# Fitting an antibody to a polyketide cyclase

A glutamate juts from a helix on the target, a polyketide cyclase from the Terrabacteria group, offering a negative charge close to a pair of arginines. The starting antibody Fv meets it with two arginines of its own.

Target sequence: MIHVEVRIDIERPAGELFAYLEDAENNTSWLKGMRSARWTSPRPIAVGSTYEQRSHFLGRDIQTSFEVTRLEPGRLVTIESREGSSFPITVTRQVEPDGEGRSRVTEIVDGDASGFYSLATPLLRRMVKRNIQRDYGTLKRLLEG

Starting design: VH: QVQLQESGPGLVAPSQSLSITCTVSGFSLTSYAVNWVRQPPGKGLEWLGMIWYGGSTGYNSALKSRLSISKDNSKSQVFLKMNSLHTDDTARYYCARMRRHAFDYWGQGTTVTVSS VL: DIVLTQSPASLSASVGETVTITCRASGNVGFNLAWYQQKQGKSPQLLVYYVDQLADGVPSRFSGSGSGTQYSLKINSLQPDDFGSYYCQHGSFRSSTFGGGTKLEIK

Backbone model:
Amino acid sequence: MIHVEVRIDIERPAGELFAYLEDAENNTSWLKGMRSARWTSPRPIAVGSTYEQRSHFLGRDIQTSFEVTRLEPGRLVTIESREGSSFPITVTRQVEPDGEGRSRVTEIVDGDASGFYSLATPLLRRMVKRNIQRDYGTLKRLLEG
Amino acid sequence: QVQLQESGPGLVAPSQSLSITCTVSGFSLTSYAVNWVRQPPGKGLEWLGMIWYGGSTGYNSALKSRLSISKDNSKSQVFLKMNSLHTDDTARYYCARMRRHAFDYWGQGTTVTVSS
Amino acid sequence: DIVLTQSPASLSASVGETVTITCRASGNVGFNLAWYQQKQGKSPQLLVYYVDQLADGVPSRFSGSGSGTQYSLKINSLQPDDFGSYYCQHGSFRSSTFGGGTKLEIK
């Protein structure tokens, strides 16, 4: 229903950047409204790993149970919502080297949240995209500072 | 089950170098960052530096020229080296596991005295 | 570099009282603010991470709050075992810093 794609360049080597991004417990440091995130499976992080998160967006509290469904170490991770989450959502984060000491992050979000918010799909898509762009701006400042 | 243990020289002369080893168990150094913190007698905590699970390091800017942190993932060891010691470097030295940018498990610390 | 200023430097309180310790940051530290308890002769122990999340095993009479540059640790119904030193801490990607500490003495 909703598909959003955002890209940003961050002045960090890809491996270092990816290692930070793949650990969902870091999410509260850079995602606005992220109240908690906790791995419910043992480390190391792998396909089949699970975590719970609580967040707040557009006036609503969101509970999501995520599972890692795809992992390419140093490059790509996909997480998918499990049964019991507030709405279906899939997130893919890709990291590519983009010159000396610099990387490009691509975030792809697919979600079915229009009924949860009672919002028209185009409006919700725009709000989600703006939110993701702001959050990656925070991440860039955090990692580059 | 999670444990960290510091091992250091105890007594060191000024101008010499300090080497401390942090041996960890119950977790992998490939999954968690480790930080070094010291506490001079009767004083507060001072952060020294860190090593991330991917090997990236950070250091206290005031001490950076004298510090080096490295690790051996297969031996579950993190190493702190500090050069050009002064008597002001006398302290209890801790290593600590980082999770969520906070230090959730600490070693018991090892006391290092810098004295002629 | 971020500097954390704790206040008060020391305080005395009676069992059963409620106390508040503050931590002021020289710049915006967001959610990356934690609190530790250190009893005399012991290693520090994590109380609160991400401003207001209790570490495992920490009693609910401890609570953290704050945003931006102003943060607090509150201890309700002070117990004899709560005396010691308290530190706030900020962690970024490549650096960390501690506040100067607050010594809590029980009357």
């Amino acid at each position: 229903m909703i598909h959003v794609e955002v890209r940003i360049d961050i002045e960090r080597p890809a491996g270092e950047l990816f290692a930070y991004l793949e650990d969902a417990e870091n999410n509260t440091s850079w995602l606005k409204g992220m109240r908690s995130a906790r791995w419910t499976s043992p480390r190391p992080i792998a396909v089949g790993s699970t975590y719970e998160q609580r967040s707040h967006f557009l006036g609503r509290d969101i509970q999501t149970s995520f599972e890692v469904t795809r992992l390419e170490p140093g490059r790509l991770v996909t997480i998918e919502s499990r049964e019991g989450s507030s709405f279906p959502i899939t997130v893919t984060r890709q990291v590519e080297p983009d010159g000396e000491g610099r990387s490009r992050v691509t975030e792809i979000v697919d979600g079915d949240a229009s009924g949860f918010y009672s919002l028209a799909t185009p409006l919700l898509r725009r709000m989600v995209k703006r939110n993701i762009q702001r959050d990656y701006g925070t991440l860039k400042r955090l990692l580059e500072g | 089950q999670v444990q960290l243990q510091e091992s250091g020289p105890g007594l060191v002369a000024p101008s010499q170098s300090l080497s401390i080893t942090c041996t960890v168990s119950g977790f992998s150094l490939t999954s968690y960052a480790v930080n070094w913190v010291r506490q001079p007698p009767g004083k507060g905590l001072e952060w020294l530096g860190m090593i991330w699970y991917g090997g990236s390091t950070g250091y206290n800017s005031a001490l950076k020229s004298r510090l080096s942190i490295s690790k051996d993932n297969s031996k579950s060891q993190v190493f702190l080296k500090m050069n050009s010691l002064h008597t002001d470097d006398t302290a209890r030295y801790y290593c600590a596991r980082m999770r969520r940018h906070a230090f959730d498990y600490w070693g018991q610390g090892t006391t290092v005295t810098v004295s002629s | 570099d971020i500097v954390l200023t704790q206040s008060p430097a020391s305080l005395s309180a009676s069992v059963g009282e409620t106390v508040t310790i503050t931590c002021r940051a020289s710049g915006n530290v967001g959610f990356n603010l934690a609190w530790y308890q250190q009893k005399q002769g012991k290693s520090p122990q994590l109380l609160v991470y991400y401003v207001d999340q209790l570490a495992d095993g920490v009693p609910s009479r401890f609570s953290g709050s704050g945003s931006g540059t102003q943060y607090s640790l509150k201890i309700n119904s002070l117990q004899p075992d709560d005396f010691g030193s308290y530190y706030c801490q900020h962690g970024s990607f490549r650096s960390s810093t501690f506040g100067g500490g607050t010594k809590l003495e029980i009357k």

The glutamate is Glu25. Binder residues are marked HC (heavy chain) or LC (light chain), unmarked residues belong to the target, and numbering is sequential along each chain. All structures and effects on binding here are computed, not measured.

## Around Glu25 and the Thr28–Ser29 patch

HC Arg100 forms a salt bridge with Glu25 but lies near the like-charged Arg38, while LC Ser92 grazes Leu142. What happens with histidine in place of HC Arg100 and asparagine in place of LC Ser92?

The predicted loss is large. The candidate has no reliable placement, so its contacts cannot be read, though giving up the salt bridge is a plausible cause.

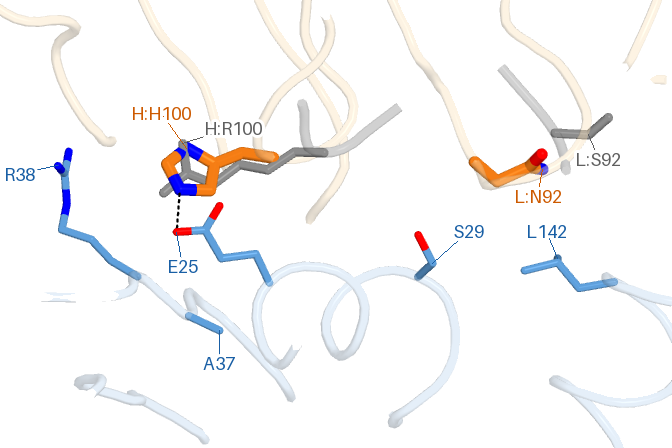
Histidine in place of HC Arg100 and asparagine in place of LC Ser92 near Glu25, Arg38 and Leu142, with old side chains gray, new ones orange and target residues blue. The close-ups each come from a single predicted structure, whose polar contacts are dashed; some don't hold up in repeat predictions, and the text doesn't count them.

LC Asn32 rests against Ser29, and LC Gln53 only brushes Arg35, Ser36 and Arg54. How does the design fare with aspartate in place of LC Asn32 and methionine in place of LC Gln53?

The pair is predicted to strengthen binding, and both mutations are kept. LC Asp32 hydrogen-bonds to Thr28, and LC Met53 lies against Arg38. A carboxylate suits a hydroxyl partner, and methionine suits an arginine's aliphatic stem, so either could be responsible.

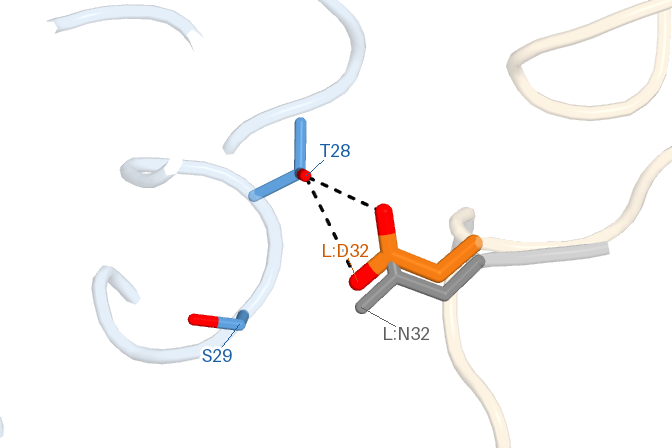
Aspartate in place of LC Asn32 beside Thr28 and Ser29, with the old binder laid onto the new pose.

HC Tyr32 leans on Arg43. LC Tyr50 hydrogen-bonds to the backbone of Glu25 and Ala37, and LC Arg94 to that of Leu143. What follows from histidine in place of HC Tyr32, arginine in place of LC Tyr50 and glycine in place of LC Arg94?

The modelled interaction gets much weaker, with no dependable pose. An arginine at LC 50 may be repelled by nearby Arg35 and Arg38, but the three effects cannot be separated.

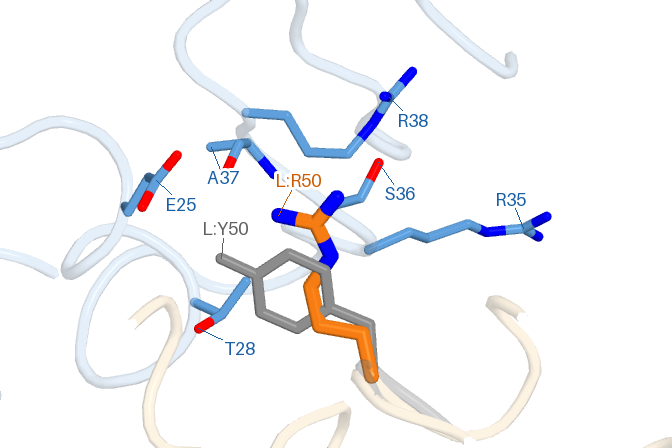
Arginine in place of LC Tyr50, overlaid on the earlier pose near Glu25, Arg35 and Arg38.

## Leu142 and the neighboring helices

HC Ser56 hydrogen-bonds to Glu16, and LC Phe93 nestles among Arg12, Tyr20, Leu142 and Leu143. What about tyrosine in place of HC Ser56 with aspartate in place of LC Phe93?

Binding is predicted to weaken sharply, and the complex becomes uncertain. Pushing a charge into a largely hydrophobic patch is probably costly, although the tyrosine may contribute.

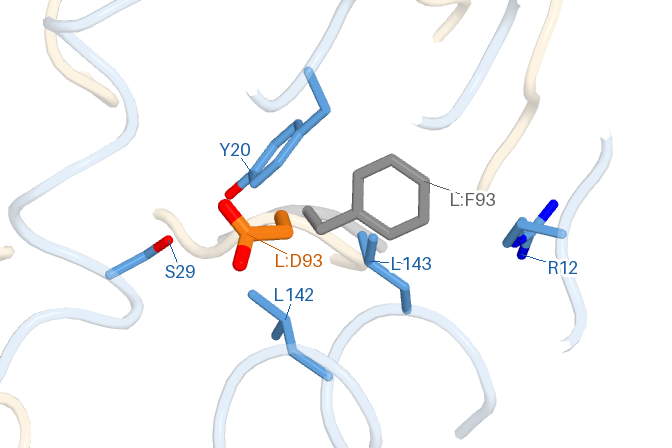
Aspartate in place of LC Phe93, overlaid on the earlier pose among Arg12, Tyr20, Leu142 and Leu143.

LC Ser92 has no consistent target contact in the best design so far. What does asparagine in place of LC Ser92 do alone?

It brings a predicted gain and is carried forward. LC Asn92 and LC Arg94 both settle against Leu142, and LC Arg94 no longer sits near the like-charged Arg12. The longer side chain seems to improve the loop's fit, which points to the histidine as the trouble in the first candidate.

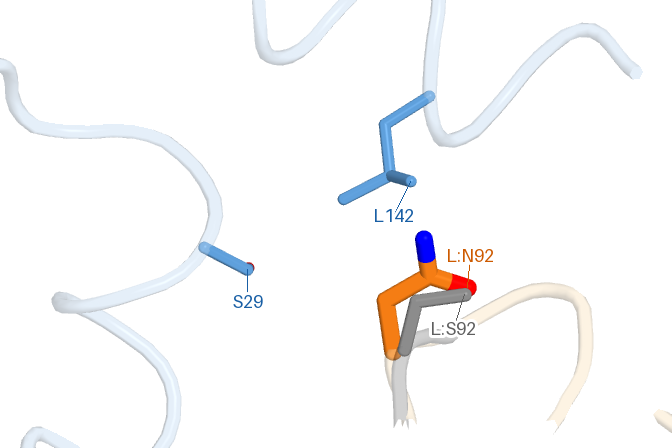
Asparagine in place of LC Ser92, with Ser29 and Leu142.

HC Gly55 skims Glu16, while HC His101 hydrogen-bonds to Tyr20 and Asn26. What comes of tyrosine in place of HC Gly55 and asparagine in place of HC His101?

Predicted binding is about the same, and neither mutation is kept. HC Tyr55 hardly reaches Glu16, and HC Asn101 bonds to Thr28 and Ser29 instead. One set of polar contacts apparently substitutes for another.

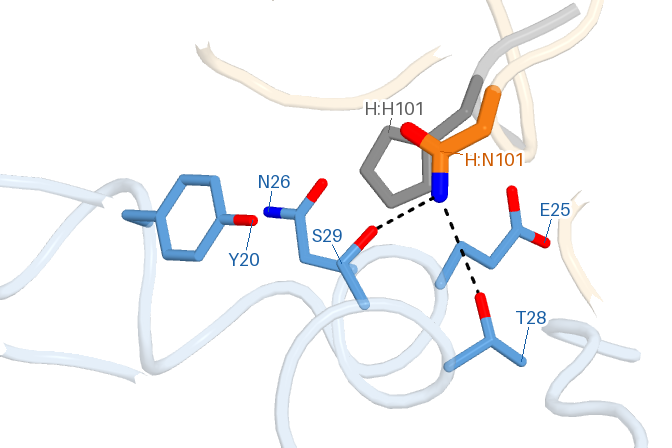
Asparagine in place of HC His101, with Tyr20, Asn26, Thr28 and Ser29.

## Between Glu25 and the Arg38 strand

HC Arg100 now lies against Arg38 while keeping its salt bridge to Glu25. What is the effect of histidine in place of HC Arg100 by itself?

The result is a large predicted loss. HC His100 hydrogen-bonds to Glu25 and still touches Arg38, but the salt bridge is gone, as are the bonds from HC Tyr53 to Asn26 and HC Ser56 to Glu16. In these surroundings, a shorter, mostly neutral side chain appears unable to replace arginine.

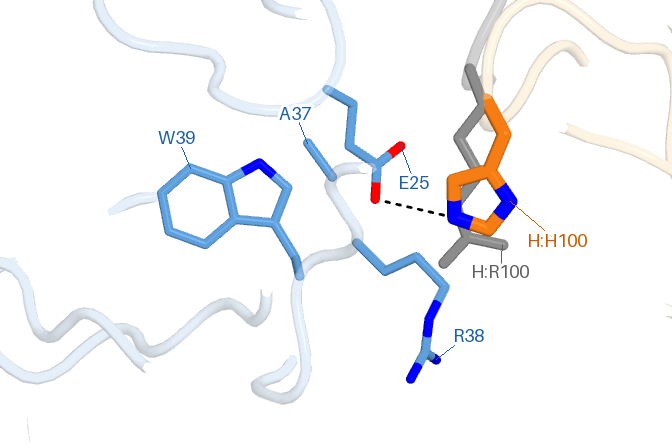
Histidine in place of HC Arg100, with Glu25, Ala37, Arg38 and Trp39.

LC Asp32 bonds to Thr28 and the Ser29 backbone. LC Tyr50 covers Thr28, Ser36 and Ala37 alongside its backbone bonds. How do asparagine in place of LC Asp32 and tryptophan in place of LC Tyr50 perform?

Together they are predicted to weaken binding greatly. LC Asn32 keeps Thr28 but loses Ser29. LC Trp50 makes broad contact and bonds to Thr28, yet the backbone bonds vanish and LC Met53 leaves Arg38. The bulkier ring, the missing carboxylate or both may be responsible.

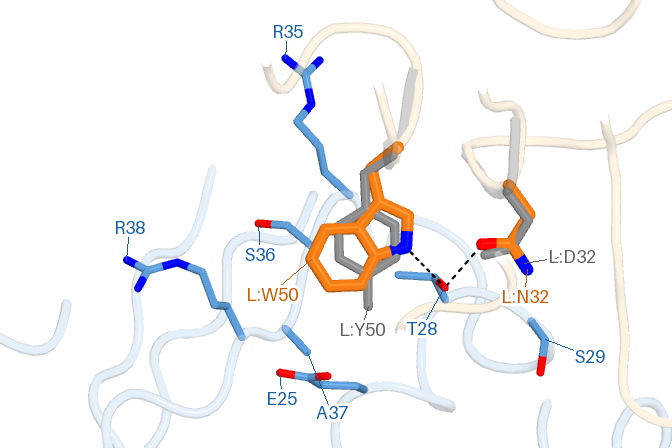
Tryptophan in place of LC Tyr50 and asparagine in place of LC Asp32, with Glu25, Thr28, Ser29 and Arg38.

HC Gly54 lightly touches Glu16 and Ala19, HC Arg100 pairs with Glu25, and LC Gly91 has no steady partner. What results from serine in place of HC Gly54, histidine in place of HC Arg100 and isoleucine in place of LC Gly91?

The modelled interaction gets stronger, and all three join the best design so far. HC His100 makes the same contacts as it does alone, HC Ser54 stays peripheral, and LC Ile91 just brushes Ser29. HC His101 gives up Tyr20 and gains bonds to Thr28 and the Glu25 backbone. These contacts do not readily explain the reversal. Replacing one or both glycines may shape the loops in a way that suits histidine.

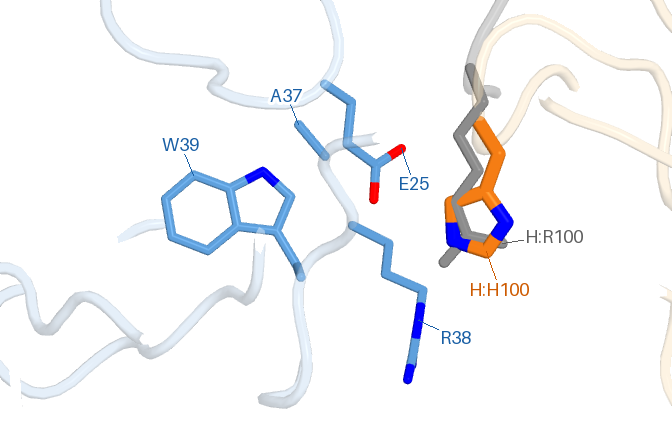
Histidine in place of HC Arg100, beside Glu25, Ala37, Arg38 and Trp39.

## From Ala19 and Arg43 across to Ala37

HC Tyr53 hydrogen-bonds to Glu22 and the Ala19 backbone, and LC Tyr50 still bridges Glu25 and Ala37. What happens with glutamate in place of HC Tyr53 and arginine in place of LC Tyr50?

Predicted binding falls steeply, leaving no trustworthy pose. Each mutation may bring like charges together: the glutamate near Glu22 and Asp23, the arginine near Arg35 and Arg54.

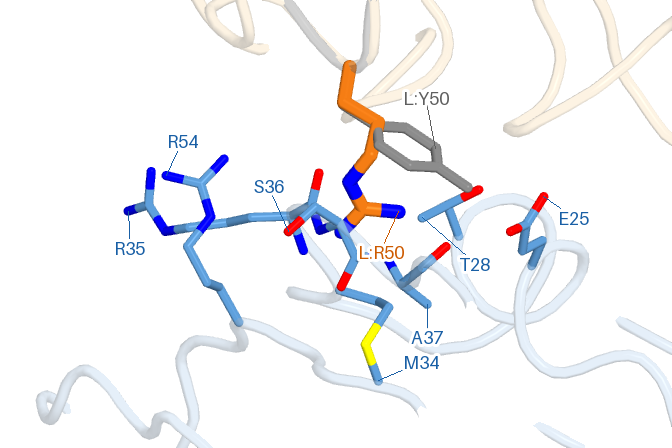
Arginine in place of LC Tyr50, overlaid on the earlier pose near Glu25, Arg35, Ala37 and Arg54.

HC Tyr32 rests on Arg43, while HC Tyr53 holds Ala19 and Glu22. How does a candidate fare with histidine in place of HC Tyr32 and leucine in place of HC Tyr53?

It suffers a large predicted loss and cannot be placed with confidence. Leucine lacks tyrosine's hydroxyl, and histidine offers Arg43 a smaller ring, so either could matter.

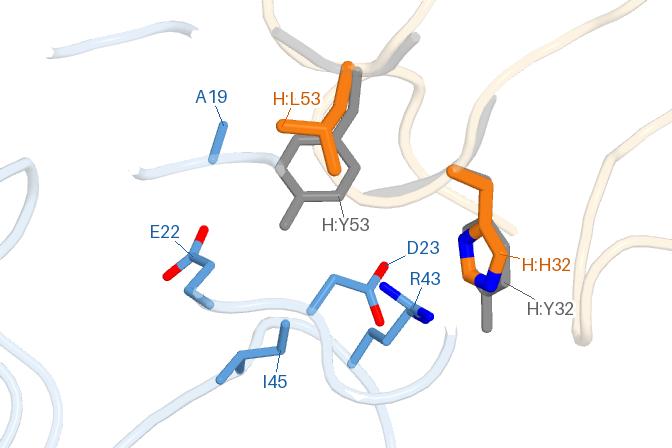
Leucine in place of HC Tyr53 and histidine in place of HC Tyr32, overlaid on the earlier pose near Ala19, Glu22 and Arg43.

LC Tyr50 bonds to the Glu25 and Ala37 backbone and also touches Thr28 and Ser36. What does asparagine in place of LC Tyr50 do?

The modelled interaction is essentially unchanged, and the tyrosine stays. LC Asn50 touches only Ser36, while HC Tyr53 shifts to Asp23 and Asn26. The backbone bonds from LC 50 therefore seem dispensable, and their loss alone is unlikely to explain the other results there.

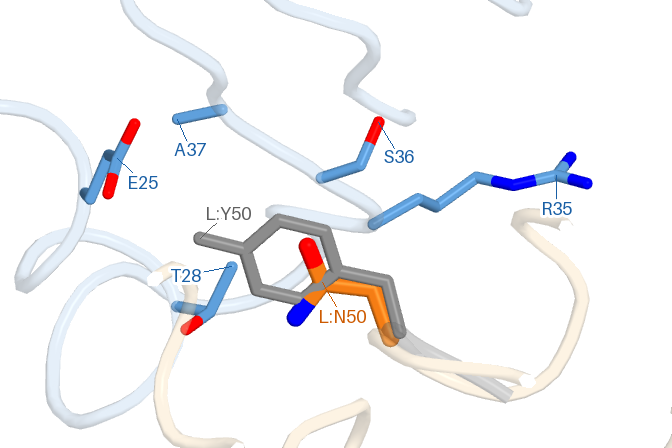
Asparagine in place of LC Tyr50, with Glu25, Thr28, Ser36 and Ala37.

## The stretch from Asn26 to Arg35

HC Ser31 contacts Arg43, and HC His101 hydrogen-bonds to Asn26, Thr28, Ser29 and the Glu25 backbone. What follows from threonine in place of HC Ser31 and tyrosine in place of HC His101?

Binding is predicted to be far weaker, with no settled pose. Tyrosine is the more drastic change and may crowd the helix, but this pair alone cannot establish that.

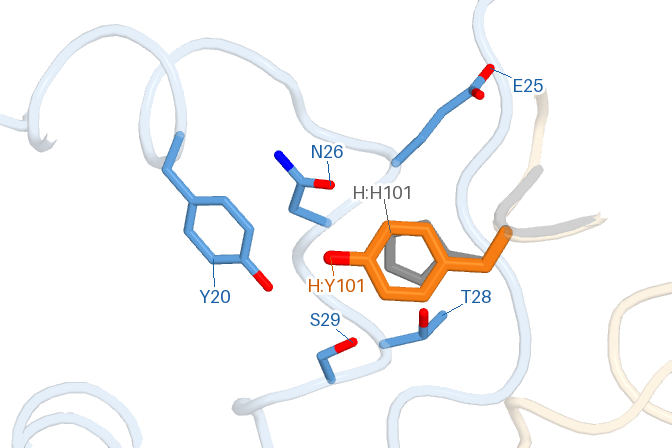
Tyrosine in place of HC His101, overlaid on the earlier pose near Glu25, Asn26, Thr28 and Ser29.

HC Ser56 now only grazes Glu16, LC Asp32 bonds to Thr28 and Ser29, and LC Tyr50 spans Glu25 and Ala37. What about tyrosine in place of HC Ser56, glutamate in place of LC Asp32 and phenylalanine in place of LC Tyr50?

A large predicted loss results. HC Tyr56 lies against Glu16, LC Glu32 bonds only to Thr28, and LC Phe50 touches Glu25 and Arg38. Elsewhere, HC Ser31 loses Arg43 and HC Trp52 loses Tyr20. The longer acid may fit Ser29 poorly, though no mutation is isolated.

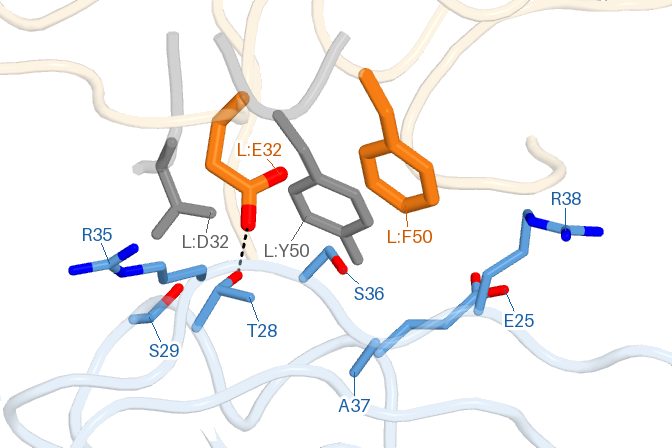
Phenylalanine in place of LC Tyr50 and glutamate in place of LC Asp32, with Glu25, Thr28, Ser29 and Arg38.

HC His101 retains its network with Glu25, Asn26, Thr28 and Ser29. What does tyrosine in place of HC His101 do alone?

The modelled interaction gets far weaker, and no reliable pose emerges. This mutation is thus enough to account for the loss when paired with HC Thr31. Since asparagine is tolerated in an earlier candidate, size is the likely problem.

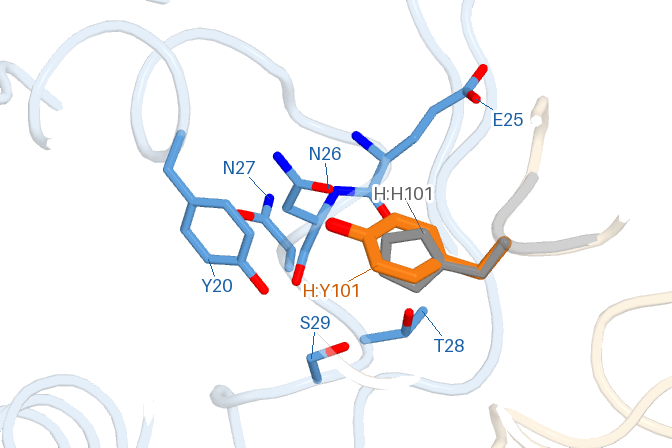
Tyrosine in place of HC His101, overlaid on the earlier pose near Tyr20 and Glu25 through Ser29.

LC Phe31 lies against Met34 and Arg35. What is the effect of leucine in place of LC Phe31?

It is predicted to weaken binding greatly, leaving the pose uncertain. Hydrophobicity alone seems insufficient, and this surface probably needs the ring's reach or flat face.

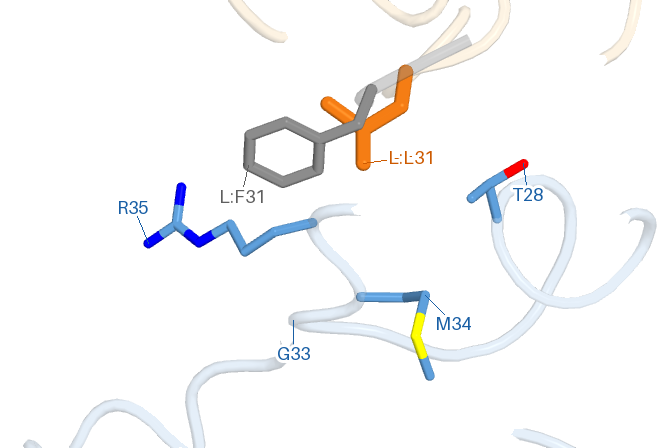
Leucine in place of LC Phe31, with Thr28, Gly33, Met34 and Arg35.

## The whole interface

The best design overall carries HC Ser54 and HC His100 with LC Asp32, LC Met53, LC Ile91 and LC Asn92. Its interface is confidently modelled, and its predicted binding is far stronger than the starting design's.

Final design: VH: QVQLQESGPGLVAPSQSLSITCTVSGFSLTSYAVNWVRQPPGKGLEWLGMIWYSGSTGYNSALKSRLSISKDNSKSQVFLKMNSLHTDDTARYYCARMRHHAFDYWGQGTTVTVSS VL: DIVLTQSPASLSASVGETVTITCRASGNVGFDLAWYQQKQGKSPQLLVYYVDMLADGVPSRFSGSGSGTQYSLKINSLQPDDFGSYYCQHINFRSSTFGGGTKLEIK

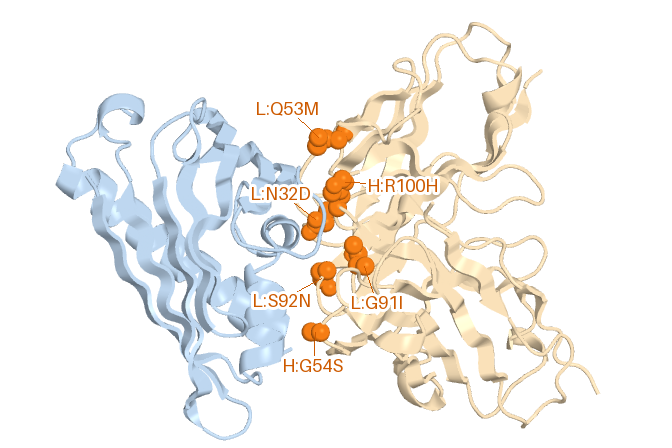
The whole final complex, with the target pale blue, the binder pale orange and side chains that differ from the start as orange spheres.

Along the helix from Glu25 to Ser29, the predictions favor compact hydrogen-bonding side chains: histidine, or possibly asparagine, at HC 101 and aspartate at LC 32. The aspartate's gain is shared with LC Met53, which lies against Arg38 and Arg54. At HC 100, histidine is favored only in the company of HC Ser54 and LC Ile91, and arginine does much better without them.

Around that polar center, the predictions favor keeping aromatic rings: LC Phe31 on Met34 and Arg35, LC Phe93 among Tyr20, Leu142 and Leu143, HC Tyr32 on Arg43, and HC Tyr53 by Ala19 and Glu22. Of these, only LC Phe31 is tested alone. Asparagine is preferred to serine at LC 92, beside Leu142, while LC 50 accepts tyrosine or asparagine.

The clearest things to avoid are tyrosine at HC 101 and leucine at LC 31. Combined mutations also argue, less directly, against arginine at LC 50, glutamate at HC 53 and aspartate at LC 93.